The target is a bacterial VOC domain-containing protein.

Target sequence: MQLQQIHHIAIICSDYAVSKEFYVGKLGLQVVQETYRAQRQSYKLDLALNGLYQIELFSFPEPPPRRSQPEACGLRHLAFSVKDLEAAVAELNEKGIITEPIRVDELTGKQFTFFQDPDGLPLELYES

Starting nanobody, numbered sequentially along the chain: QVQLQESGGGLVQPGGSLRLSCAASGFTLRDYAMSWVRQAPGEGREWVSSITSGDGIPYYADSVKGRFTIARDNVKNTLYLLMDSLKSDDTAVYYCAKFEEIDPQSHMYTYWGQGTQVTVSS

None of these binders was made or assayed; their structures and binding effects are all predictions.

## Round 1: D103E/P104L

The CDR3 replacements D103E/P104L underperformed the starting template in silico. Binder D103 had formed a salt bridge with target R76, while P104 grazed target R103 and F112. Glutamate kept the charge on a longer arm, and leucine removed proline's backbone constraint. The variant could not be placed reliably, and neither change could be blamed alone.

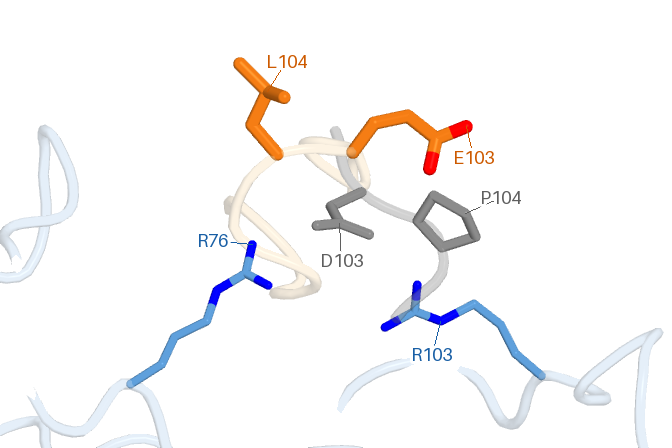
D103E/P104L is overlaid on the template's pose near target R76 and R103, with old side chains gray, new ones orange and target residues blue. The close-ups each come from a single predicted structure, whose polar contacts are dashed; some don't hold up in repeat predictions, and the text doesn't count them.

## Round 2: D103W/M108R

D103W/M108R was predicted to diminish binding. In the template's CDR3, M108 lay against target E100, P101 and R103 and made a backbone hydrogen bond to E100. The pair removed an acid and added a positive charge near target arginines, a possible mismatch, although the new geometry was uncertain.

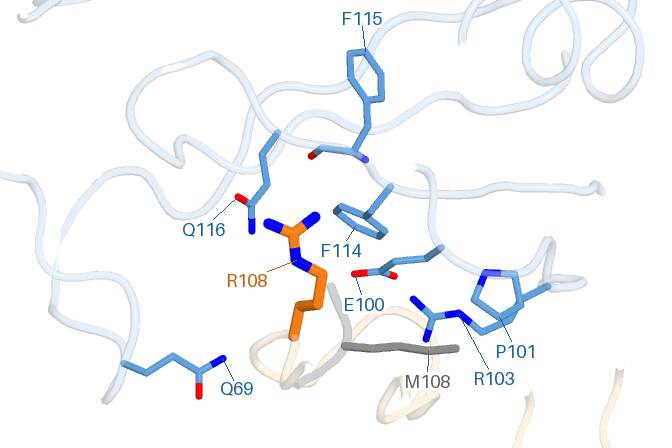
M108R is superimposed on the template's pose beside target E100, P101 and R103.

## Round 3: P104L

On its own, P104L was predicted to be damaging, and no dependable binding mode emerged. Because the proline had made so little contact with the target, its value may have lain in shaping CDR3.

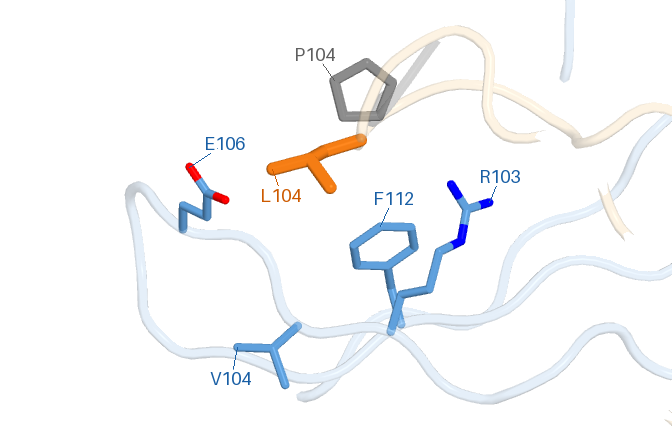
P104L is shown with target R103, V104, E106 and F112.

## Round 4: S106I

The CDR3 variant S106I underperformed the template in silico. Serine had hydrogen-bonded to target R76 and made a backbone hydrogen bond to target R103. Isoleucine, branched and lacking a hydroxyl, plausibly suited this polar spot less well, but its contacts remained unresolved.

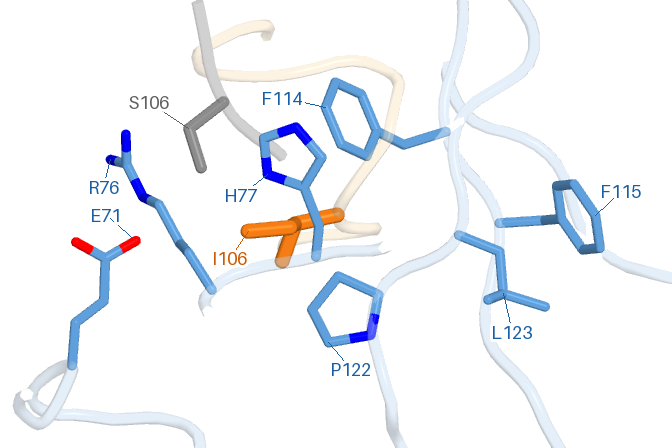
S106I is laid onto the template's pose among target E71, R76, F114 and P122.

## Round 5: F99W/P104A

Predicted binding diminished with F99W/P104A. Binder F99, in CDR3, had rested on target E100 and P101. A larger ring, or a loop loosened by losing proline, could have been responsible; the variant gave no trustworthy complex to examine.

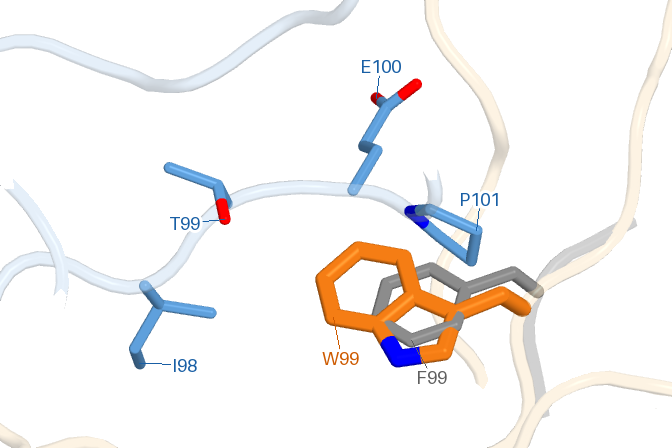
F99W appears beside target I98, T99, E100 and P101.

## Round 6: F99M

The single replacement F99M was predicted to be damaging and left the binder's placement uncertain. Methionine is hydrophobic but flexible, so the result suggested that the surface at target E100 and P101 preferred the flat phenyl ring.

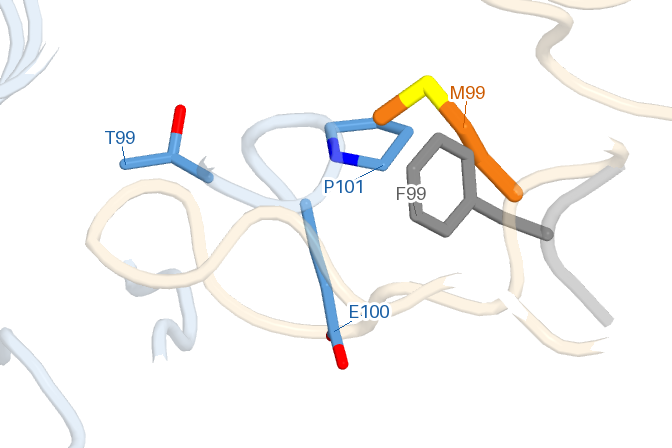
F99M is overlaid on the template's pose next to target T99, E100 and P101.

## Round 7: F99W/S106P

Together, F99W/S106P underperformed in silico. Proline removed both the hydroxyl and the backbone NH from a residue that had hydrogen-bonded to two target arginines, while tryptophan added bulk near target P101. No reliable pose was found, and the two effects could not be separated.

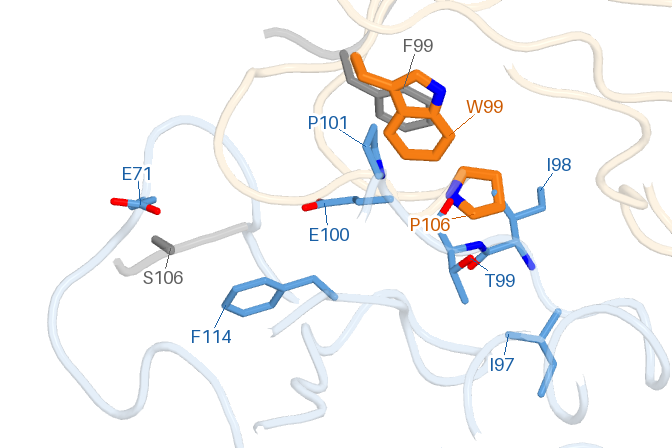
F99W/S106P is superimposed on the template's pose near target E71, I98, E100, P101 and F114.

## Round 8: D103S

D103S was predicted to diminish binding. Neutral serine could not reproduce the salt bridge to target R76, and the variant had no clear binding mode. Since the pairs containing glutamate or tryptophan here had also lost ground, this template may have favored both aspartate's charge and its short reach.

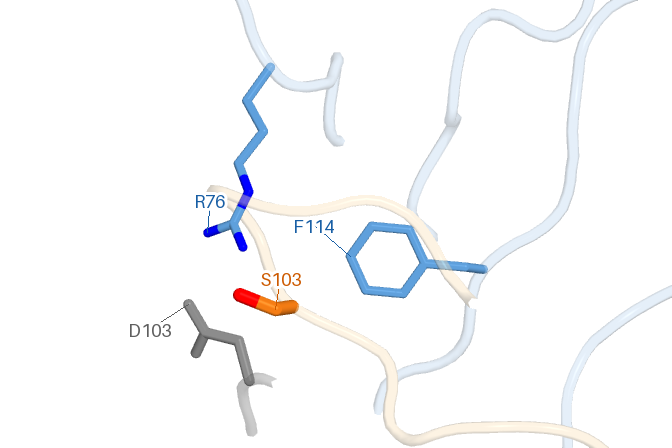
D103S is laid onto the template's pose with target R76 and F114.

## Round 9: T110I

T110I, late in CDR3, outperformed the starting design in silico and became the template. Threonine had made no steady target contact, whereas I110 formed a backbone hydrogen bond to target Q69.

Elsewhere, framework W47 gained a backbone-to-backbone hydrogen bond with target G96, and binder F99 and Y109 gained packing against target I98 and P70, respectively. An isoleucine side chain cannot hydrogen-bond, so it probably helped indirectly, by changing how the loop was seated.

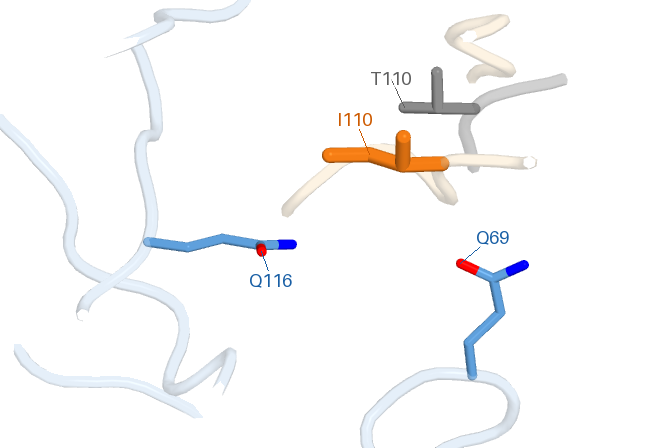
T110I is shown with target Q69 and Q116.

## Round 10: S35F

In CDR1, S35F was predicted to be severely damaging. The small serine had only brushed target I98, a residue already covered by binder W47 and F99. There may have been no room for another ring, although the variant's placement was too uncertain to confirm a clash.

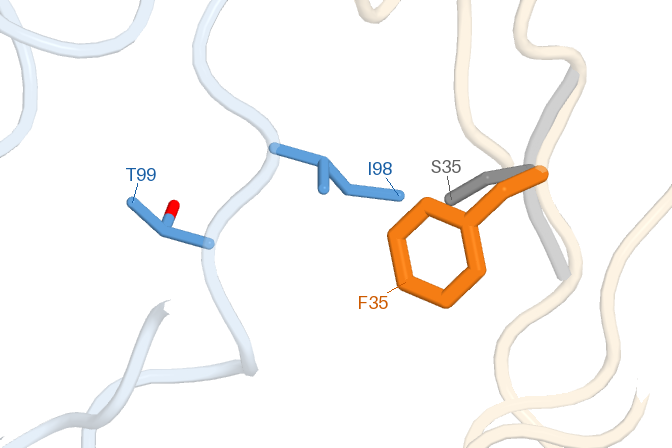
S35F is overlaid on the template's pose beside target I98 and T99.

## Round 11: A33L

The CDR1 replacement A33L was predicted to boost binding and joined T110I in the template. Both alanine and leucine contacted target P101, but the longer hydrocarbon side chain presumably covered its nonpolar ring more fully. In CDR3, P104 also gained a backbone hydrogen bond to target R103.

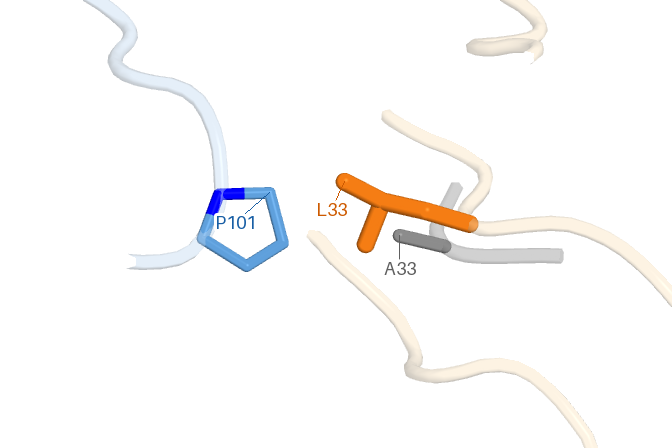
A33L appears next to target P101.

## Round 12: F99W/H107M

F99W/H107M underperformed the template by a wide margin in silico. Tryptophan kept phenylalanine's contacts with target I98 and E100. At CDR3 position 107, methionine retained target F114 and P122 and reached Q116, but lost histidine's packing against target E71 and its hydrogen bond to the target S68 backbone.

Framework V37 gained contact with target I98, yet binder D103 lost a backbone hydrogen bond to target R103, and binder M108 and Y109 lost packing against target P101 and E71, respectively. This suggested a wider disturbance of CDR3, which could not be assigned to either replacement alone.

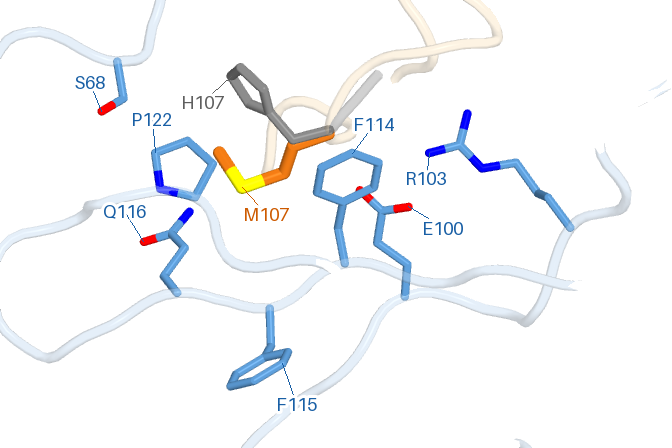
H107M is shown among target S68, F114, Q116 and P122.

## Round 13: Q105A/H107Y

The CDR3 pair Q105A/H107Y was predicted to be advantageous, and both replacements entered the template. Glutamine had only skimmed the target; alanine kept faint contacts with target R103, F112 and F114 but no longer reached target D105 or L107.

Tyrosine preserved histidine's hydrogen bond to the target S68 backbone and its packing against E71, F114 and P122, while adding packing against target S68 and R76. The larger polar ring was a plausible source of the gain, though it was not tried alone. The improvement came despite losing the salt bridge between binder D103 and target R76.

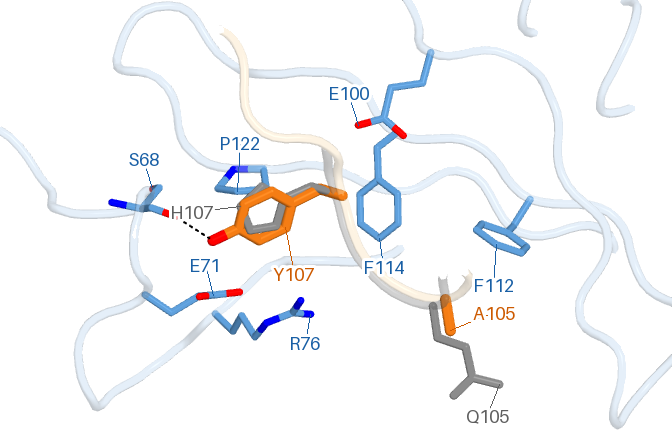
Q105A/H107Y appears with target S68, E71, R76, F112, F114 and P122.

## Round 14: Y109L/Y111Q

At the end of CDR3, Y109L/Y111Q was predicted to diminish binding sharply. Y109 had stretched across target Q69, P70 and E71 and hydrogen-bonded to E71; leucine, shorter and without a hydroxyl, retained only Q69. Binder position 111 lost its slight contact with target Q69, and I110 lost its backbone hydrogen bond to that residue. The pair apparently loosened this whole edge of the interface.

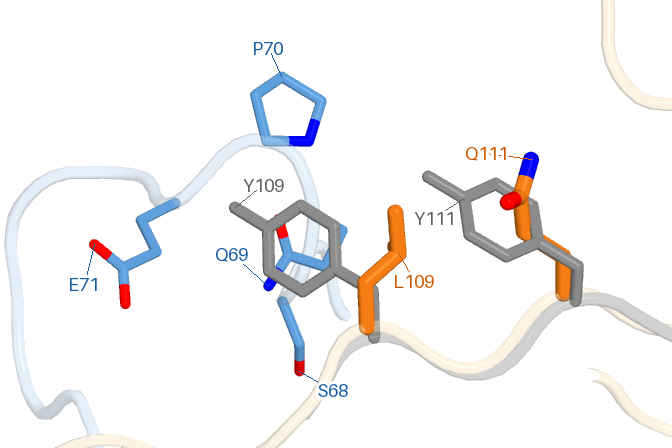
Y109L/Y111Q is shown alongside target S68, Q69, P70 and E71.

## Round 15: Y107W

Y107W underperformed in silico, so tyrosine stayed. Tryptophan kept all of tyrosine's target partners, including the hydrogen bond to the S68 backbone, and added target H77. Its own contacts therefore did not explain the result. Binder Y109 lost packing against target E71, hinting that the bulkier ring disturbed a neighbor.

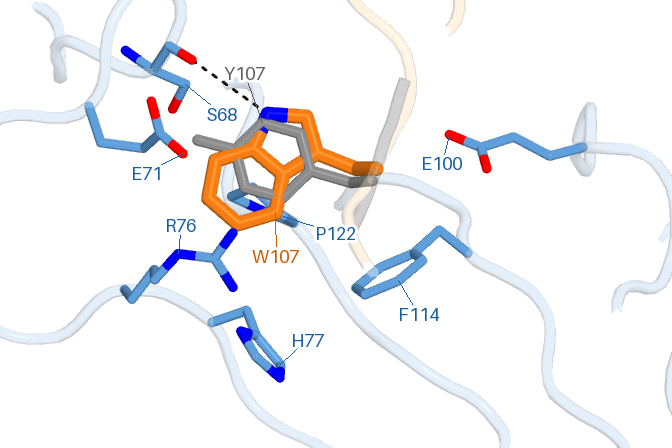
Y107W appears among target S68, E71, R76, H77, F114 and P122.

## The final design and the target's preferences

The best design, A33L/Q105A/H107Y/T110I, far outperformed the start in silico.

Final sequence: QVQLQESGGGLVQPGGSLRLSCAASGFTLRDYLMSWVRQAPGEGREWVSSITSGDGIPYYADSVKGRFTIARDNVKNTLYLLMDSLKSDDTAVYYCAKFEEIDPASYMYIYWGQGTQVTVSS

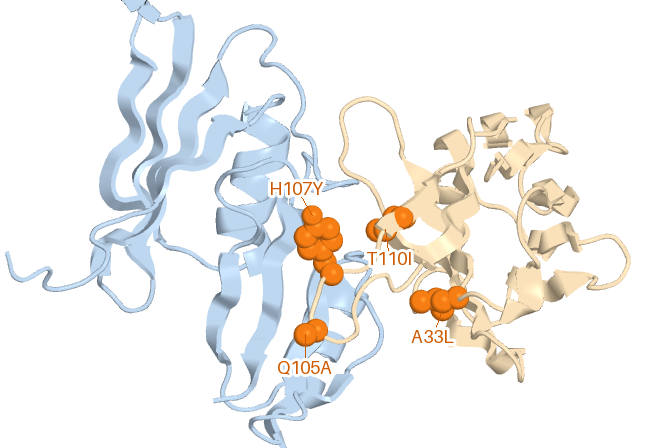
The final complex is shown with the target pale blue, the binder pale orange and side chains that differ from the start as orange spheres.

The predictions favored an interface carried mainly by CDR3. Against target I98, E100 and P101, they favored hydrophobic binder side chains: F99 and M108, supported by L33 in CDR1 and W47 in the framework. Along target S68 to E71, they favored tyrosines at binder positions 107 and 109, whose rings combined packing with hydrogen bonding, followed by isoleucine at 110. Near target R76 and R103, they favored the compact binder residues D103, P104 and S106, with alanine accommodated at 105.

The single replacements to avoid were a bulky ring at binder position 35, methionine at 99, serine at 103, leucine at 104, isoleucine at 106 and tryptophan at 107. The predictions also strongly disfavored the paired replacements that removed the aromatic ring at 107 or 109.